Side-chain changes in a nanobody directed at a bacterial WYL domain-containing protein

A surface that mixes greasy side chains, carboxylates and exposed backbone poses a chemical problem: a binder must cover the nonpolar parts without stranding polar groups away from water. The target here, a bacterial WYL domain-containing protein, presents such a surface across helices, strands and loops.

Target sequence: MSTYDTIRDAILKKQHIYATYQGHRREFCPHAIGMKNGKPQALFYQFGGTSSKGPLIVGADENWRCITISGLSDVTSCSGVWYSADNHSTAQRCVGEIDVQIEV

Starting nanobody: QVQLQESGGGLVQAGGSLRLSCAASGTIGSILVMGWYRQAPGKEREFVATIIDTGFAAYADSVKGRFTISRDNAKNTVYLQMNSLKPEDTAVYYCAVQLADNLSPPYWGQGTQVTVSS

Co-folded model of the target and the binder:
Amino acid sequence: MSTYDTIRDAILKKQHIYATYQGHRREFCPHAIGMKNGKPQALFYQFGGTSSKGPLIVGADENWRCITISGLSDVTSCSGVWYSADNHSTAQRCVGEIDVQIEV
Amino acid sequence: QVQLQESGGGLVQAGGSLRLSCAASGTIGSILVMGWYRQAPGKEREFVATIIDTGFAAYADSVKGRFTISRDNAKNTVYLQMNSLKPEDTAVYYCAVQLADNLSPPYWGQGTQVTVSS
Repeated sequence: MSTYDTIRDAILKKQHIYATYQGHRREFCPHAIGMKNGKPQALFYQFGGTSSKGPLIVGADENWRCITISGLSDVTSCSGVWYSADNHSTAQRCVGEIDVQIEV
Repeated sequence: QVQLQESGGGLVQAGGSLRLSCAASGTIGSILVMGWYRQAPGKEREFVATIIDTGFAAYADSVKGRFTISRDNAKNTVYLQMNSLKPEDTAVYYCAVQLADNLSPPYWGQGTQVTVSS
């Protein structure tokens, strides 16, 4: 499965994504995937791992990550407790043309 | 490793139609994204349309409703049906592919000229 398909499937199953991005190993709840200006992008809530932005506070709005898929490596999925935050951004702003997003 | 062969460009009057094709060949794995970009003289290359292997497609606002992208995964070929063409659609149209491996950069074709006369 491609990285895109792995993330898309994880959104449909409400599963975590574990990946390396910008030198950090990260734990995400993927919320949406699609295309922005023709490029695959995804909206993640980061609940674990590390970030150049310092410690993560679960529930904080600062934990949203809008990521072009090509920047991810070593992508795996697993079950776990779902994490999110107050929705200030629509997936539309991050992914543009939405393929799938989580169901409420 | 990946070679892209574009075809279908040409000269057409405003209001007309063209169909572009781009076939990918070589030693390739799965192709995630296929698409079309264009560059008019004196302008930067701009996104036109892309389609992923499941058939989910995205379009630039300037072409929505007039252009249709499709792909044949068995032939590794992408098509762009361009209807209701306008002089502002005049550009070199480039095929691009992104492999599913997430490690390769995009591959680009040589481009095909589309000229729309008024």

The structures are computed, and every outcome reflects a predicted interface rather than a measured affinity. Residues are numbered sequentially along each chain, not by an antibody convention. All mutations are in the nanobody, and each design is built on and compared with the parent, the best design up to that point.

Initially, nanobody Leu32, Val33, Ile52, Phe56 and Ala58 lie across a target patch comprising Tyr4, Met35, Pro40 and the strand from Glu97 to Asp99. Framework Phe47 meets target Asn37 and Gly38, and framework Lys64 forms a salt bridge with target Glu97.

The L32M+N102D change seems, by prediction, to hurt badly. In the parent, CDR1 Leu32 rests on target Tyr4, while CDR3 Asn102 touches target Ser70 and hydrogen-bonds to the backbone of Ile69 and Leu72. The mutant cannot be placed reliably. Aspartate lacks the amide that can donate to backbone carbonyls, a plausible cost, though the more flexible methionine may also contribute.

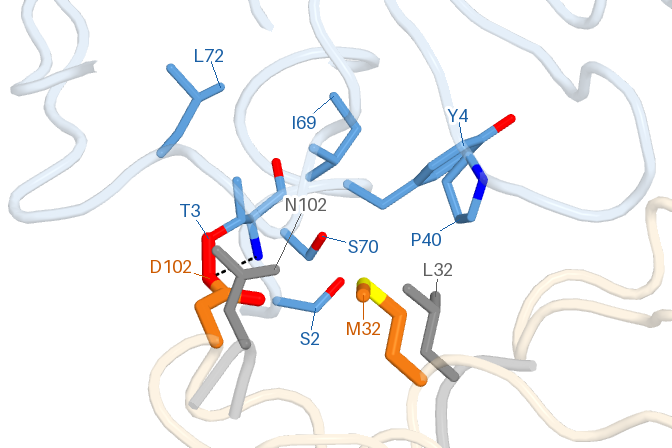
N102D and L32M near target Tyr4, Ile69, Ser70 and Leu72, with old side chains gray, new ones orange and target residues blue. In every panel, a dashed line is a polar contact in that particular model; some don't hold up in repeat predictions, and the text doesn't count them.

Incorporating L32Y+A58S+N102E is predicted to reduce affinity sharply. Besides altering the Tyr4 contact and again making position 102 acidic, this design adds a hydroxyl to CDR2 Ala58, whose methyl group sits against target Met35 and Glu97. No credible complex emerges, and the cause cannot be narrowed to one mutation.

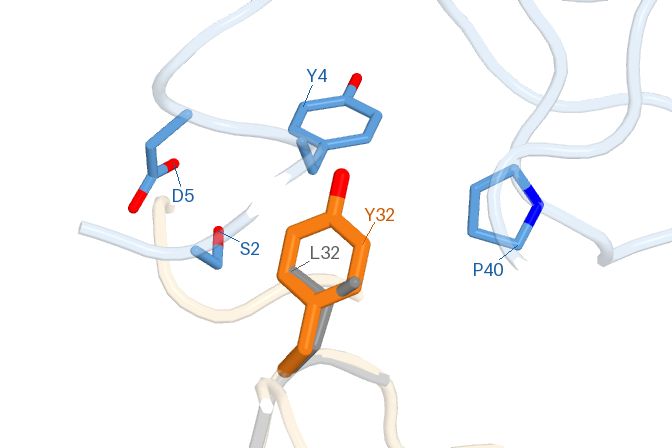
L32Y near target Ser2, Tyr4 and Pro40, overlaid on the parent's pose.

L32I+F56R seems to diminish predicted affinity greatly. The parent's CDR2 Phe56 spans target Met35, Glu97, Ile98 and Asp99. Arginine might seem suited to the two acids, yet the binding mode becomes uncertain. Losing the flat ring may outweigh any charge attraction, although isoleucine also reshapes the contact with Tyr4.

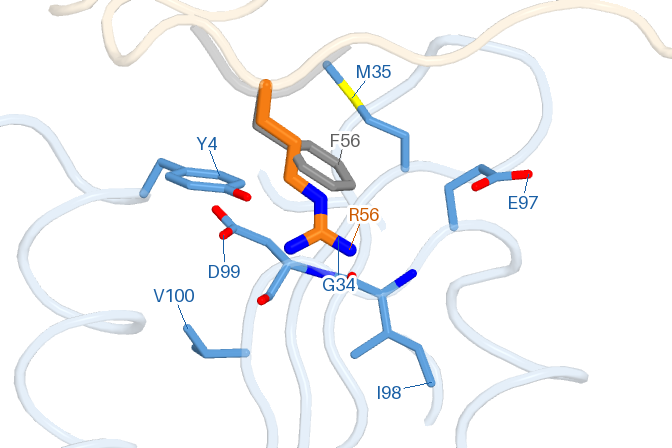
F56R near target Met35 and Glu97 to Asp99, overlaid on the parent's pose.

The V33Y+A58G mutant is expected to bind far less avidly than the parent. CDR1 Val33 originally fits against target Met35 and Pro40, where tyrosine may be too large, and glycine removes the methyl that position 58 offers Met35. No dependable pose is available to test either explanation.

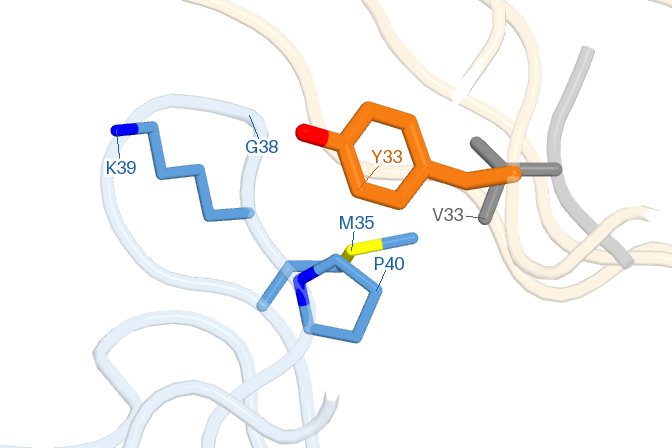
V33Y beside target Met35, Gly38 and Pro40.

The computed verdict on I52L+L103I is improved binding, and this design becomes the parent. CDR2 Leu52 touches target Tyr4 and Met35 just as isoleucine did, and CDR3 position 103 has no persistent contact in either form. Elsewhere, nanobody Thr50 gains contact with Met35, and Asn102 with target Thr3. Moving a side-chain branch while keeping its hydrophobicity may let the interface settle better, but either swap could be responsible.

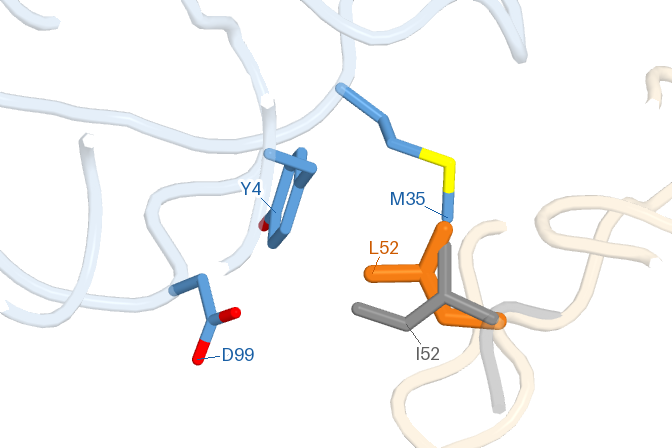
I52L with target Tyr4, Met35 and Asp99.

The T54N+S104G change seems to hurt predicted binding. Neither CDR2 Thr54 nor CDR3 Ser104 holds the target in the parent, and afterward Asn54 only grazes target Arg8 and Asp99 while Gly104 stays clear. Nanobody Asn102 loses its Thr3 contact and its hydrogen bond to Leu72, suggesting an indirect cost through loop position.

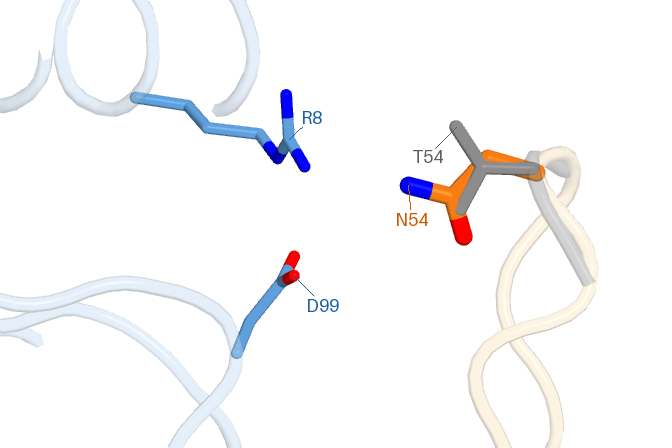
T54N near target Arg8 and Asp99.

Incorporating T50G+L99F is predicted to boost affinity, and both mutations are carried forward. CDR2 Thr50 had touched target Met35 and hydrogen-bonded to the Gly38 backbone, whereas glycine merely brushes Met35. CDR3 position 99 makes no lasting contact before or after. However, nanobody Val33 regains contact with Met35, and framework Tyr37 bonds to the backbone of target Asn37. Removing the threonine may let this target loop sit closer, though an indirect effect of Phe99 remains possible.

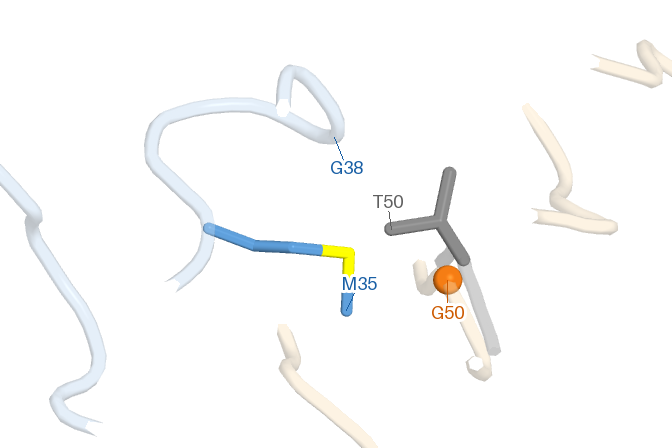
T50G beside target Met35 and Gly38.

L32Y+F56M+A100L seems to diminish affinity severely in the model. It enlarges the residue on target Tyr4, removes the ring over the Glu97 strand, and adds bulk at CDR3 Ala100, which had only skimmed target Ser2 and Thr3. With no trustworthy placement, these effects cannot be separated.

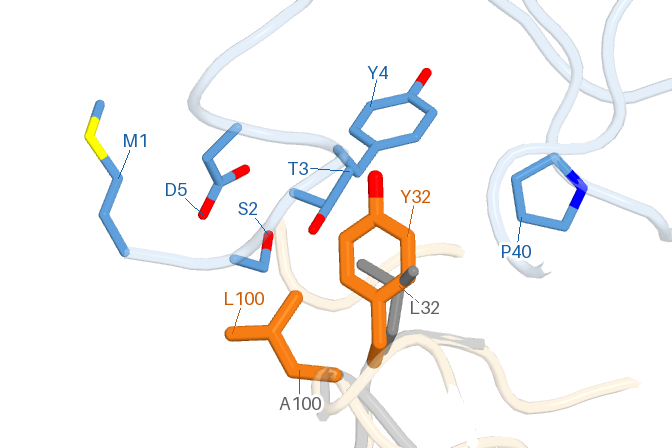
L32Y and A100L near target Ser2, Thr3 and Tyr4, overlaid on the parent's pose.

The F56M+N102R mutant should, by prediction, bind much less avidly than the parent. Met56 retains target Glu97 and Asp99 but loses Met35 and Ile98, the nonpolar partners of phenylalanine. Arg102 gives up the backbone bonds to target Ile69 and Leu72 and scarcely reaches Ser70. Nanobody Ala58 also leaves Met35. These losses apparently outweigh relief of a like-charge approach between nanobody Asp53 and target Asp5.

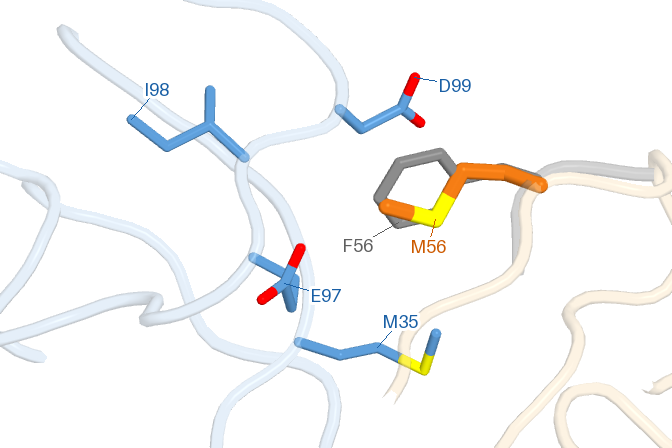
F56M with target Met35, Glu97, Ile98 and Asp99.

The predicted verdict on L52N+F56W is greatly reduced binding, with no well-defined complex. Asparagine puts a polar amide where leucine lay against target Tyr4 and Met35, which probably carries a desolvation cost. Tryptophan keeps position 56 aromatic but may overfill it, a possibility this pairing cannot settle.

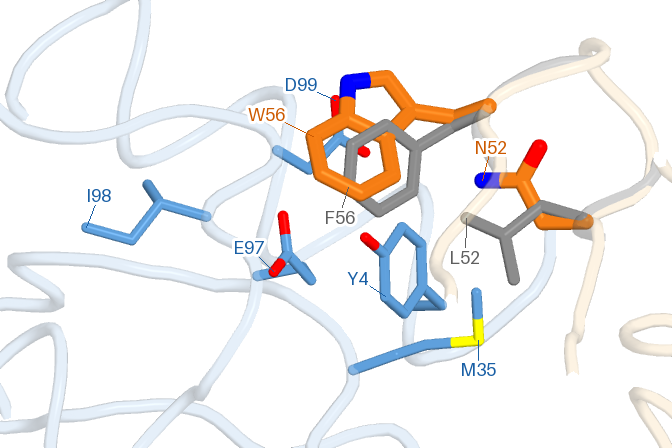
F56W and L52N near target Tyr4, Met35 and Ile98, overlaid on the parent's pose.

The S104G+P105T+P106I change seems to help predicted binding and supplies the new parent. None of these CDR3 positions engages the target steadily beforehand, and afterward only Gly104 lightly meets target Ser70. Nanobody Ile103 now rests on target Pro40, while Val33 leaves it. The Tyr37 hydrogen bond and the unfavorable approach of Asp53 to target Asp5 both disappear. Replacing two prolines plausibly frees the loop to reposition Ile103. S104G also appeared in a weaker design, so its value is unresolved.

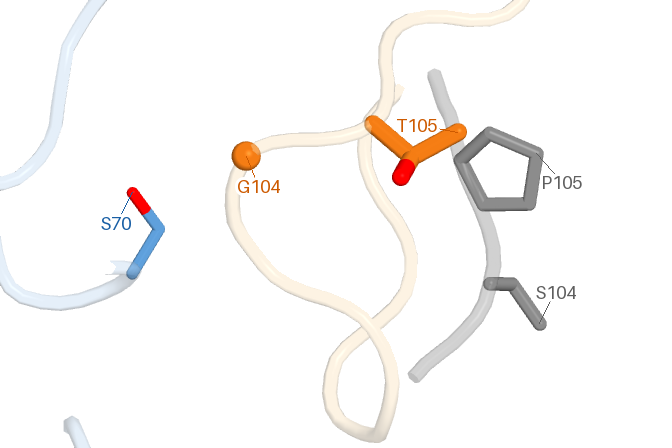
S104G and P105T near target Ser70, with the old binder overlaid on the new pose.

Incorporating F56L+A58L is expected to reduce affinity steeply. Both positions normally touch target Met35 and Glu97, and the mutant finds no convincing pose. Both remain nonpolar, which suggests that shape matters: leucine offers less surface than phenylalanine and demands more room than alanine.

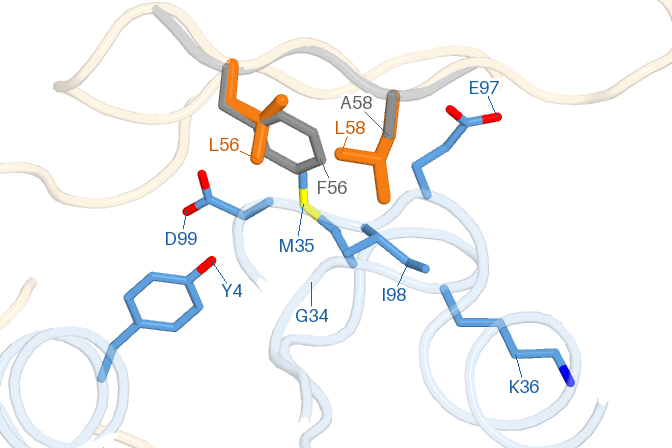
F56L and A58L near target Met35, Glu97 and Ile98, overlaid on the parent's pose.

A58L+G104D seems to diminish computed affinity markedly, again leaving the pose undetermined. Leucine may crowd target Met35 and Glu97, while aspartate adds charge and restricts the backbone near target Ser70. Smaller and more polar replacements for Ala58 also fared poorly, consistent with a methyl-sized niche, though none was tested alone.

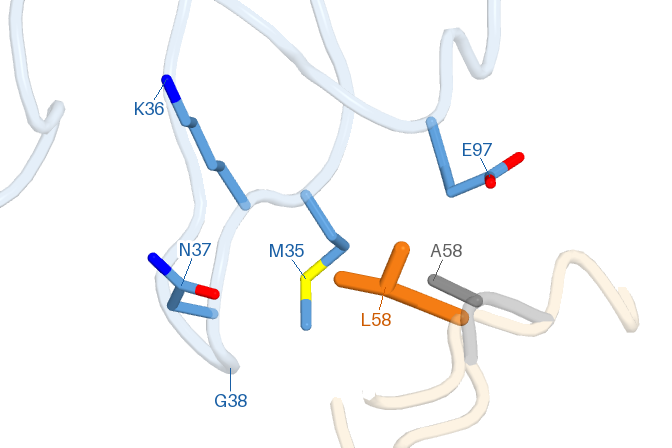
A58L among target Met35, Asn37 and Glu97.

The L32F+F56M mutant is predicted to bind far less avidly than the parent. Phe32 keeps target Tyr4 and adds Pro40, but Met56 once more touches Glu97 and Asp99 without Met35 or Ile98. The repeated pattern suggests that a flexible chain cannot cover the nonpolar surface spanned by the ring, and the added CDR1 contact does not rescue the design.

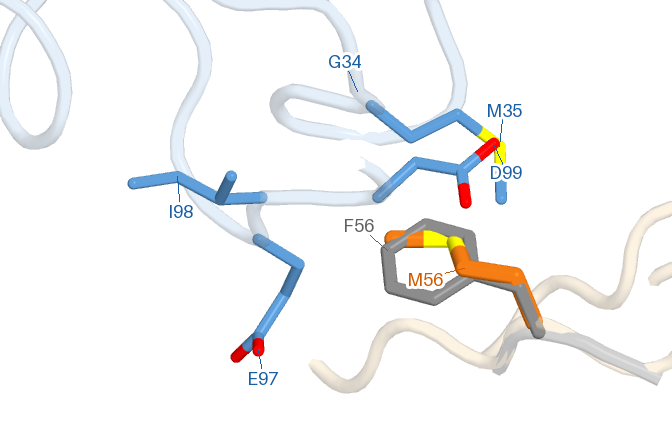
F56M with target Met35 and the Glu97 to Asp99 strand.

The modelled verdict on L32Y+Q98P is strongly reduced binding. Tyr32 reaches target Ser2 as well as Tyr4. CDR3 Gln98, which in this parent hydrogen-bonds to the backbone of target Gly38, becomes a proline that makes only glancing contact. Nanobody Phe56 loses Met35, Ile103 loses Pro40, and Asp53 again nears target Asp5. Either the larger ring or the constrained loop could be displacing the interface.

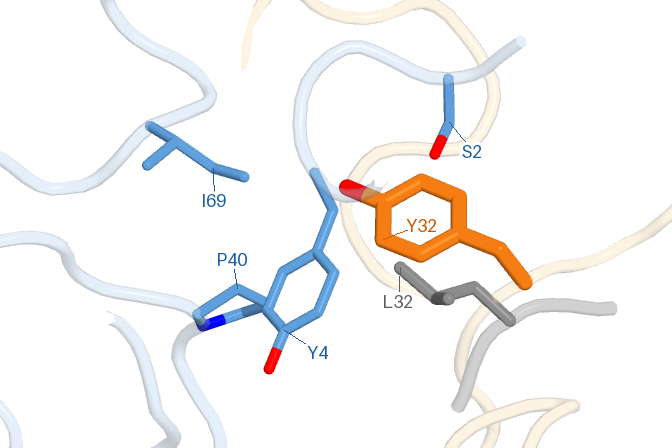
L32Y near target Ser2, Tyr4 and Pro40.

The Q98L+A100P change seems to hurt in the prediction, though less drastically. Leu98 trades the Gly38 hydrogen bond for nonpolar contact with target Pro40, while Pro100 grazes target Ser2 just as alanine did. Both replacements for Gln98 forfeit that bond and appear in weaker designs, suggesting that it matters, although proline at position 100 could also strain the loop.

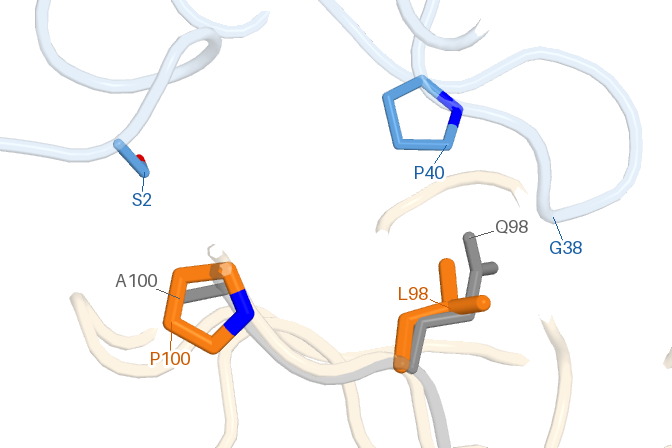
Q98L and A100P near target Ser2, Gly38 and Pro40.

Incorporating L52N+F56G is predicted to reduce affinity heavily, and no reliable complex results. Position 52 turns polar beside target Tyr4 and Met35, and position 56 loses its entire side chain. Together these probably remove much of the nonpolar cover over Met35.

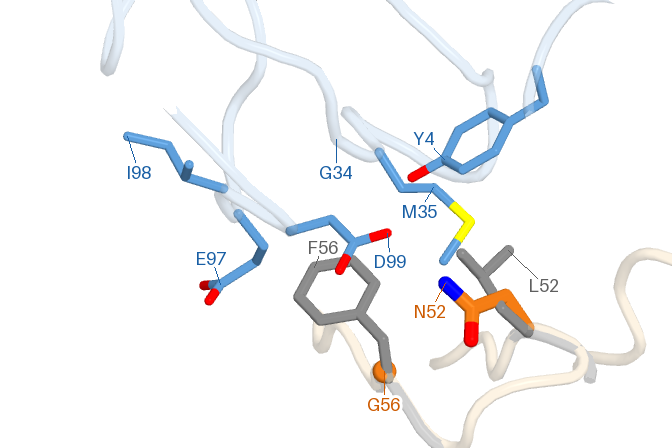
F56G and L52N near target Tyr4, Met35 and Ile98, overlaid on the parent's pose.

The best design overall is the S104G+P105T+P106I mutant, which also inherits I52L+L103I and T50G+L99F. Its predicted binding is far better than that of the starting nanobody, although the modelled interface is only moderately certain.

Final nanobody: QVQLQESGGGLVQAGGSLRLSCAASGTIGSILVMGWYRQAPGKEREFVAGILDTGFAAYADSVKGRFTISRDNAKNTVYLQMNSLKPEDTAVYYCAVQFADNIGTIYWGQGTQVTVSS

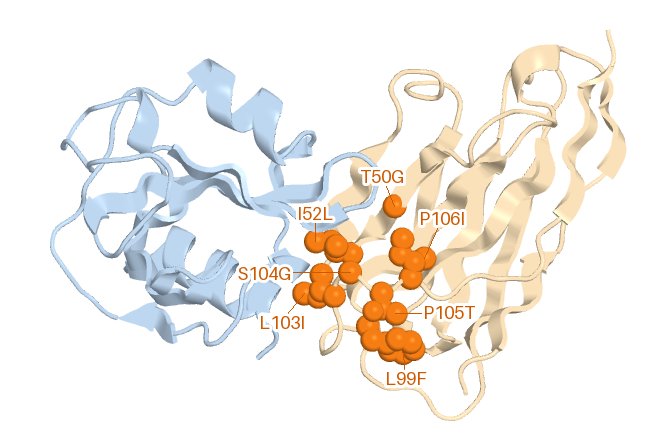
The final complex, with the target pale blue, the nanobody pale orange and side chains differing from the start as orange spheres.

The predictions favor close-fitting nonpolar cover of target Tyr4, Met35 and Pro40. On the nanobody, this means leucines at 32 and 52 against Tyr4, valine at 33 and alanine at 58 against Met35, isoleucine at 103 on Pro40, and phenylalanine at 56 linking Met35 to the Glu97 to Asp99 strand. Around that patch, Phe47 meets target Asn37 and Gly38, Gln98 bonds to the Gly38 backbone, and Lys64 pairs with Glu97. Glycine at 50 and a proline-free end to CDR3 accompany the gains, perhaps by letting neighboring residues fit better.

The predictions disfavor replacing nanobody Leu32, Phe56 or Ala58, adding bulk at 33 or polarity at 52, and removing the Gln98 amide. Charged residues at 102 also appear only in much weaker designs, although Asn102 is not among the final design's main contacts. Because every mutation was made alongside others, these preferences are inferences from combinations.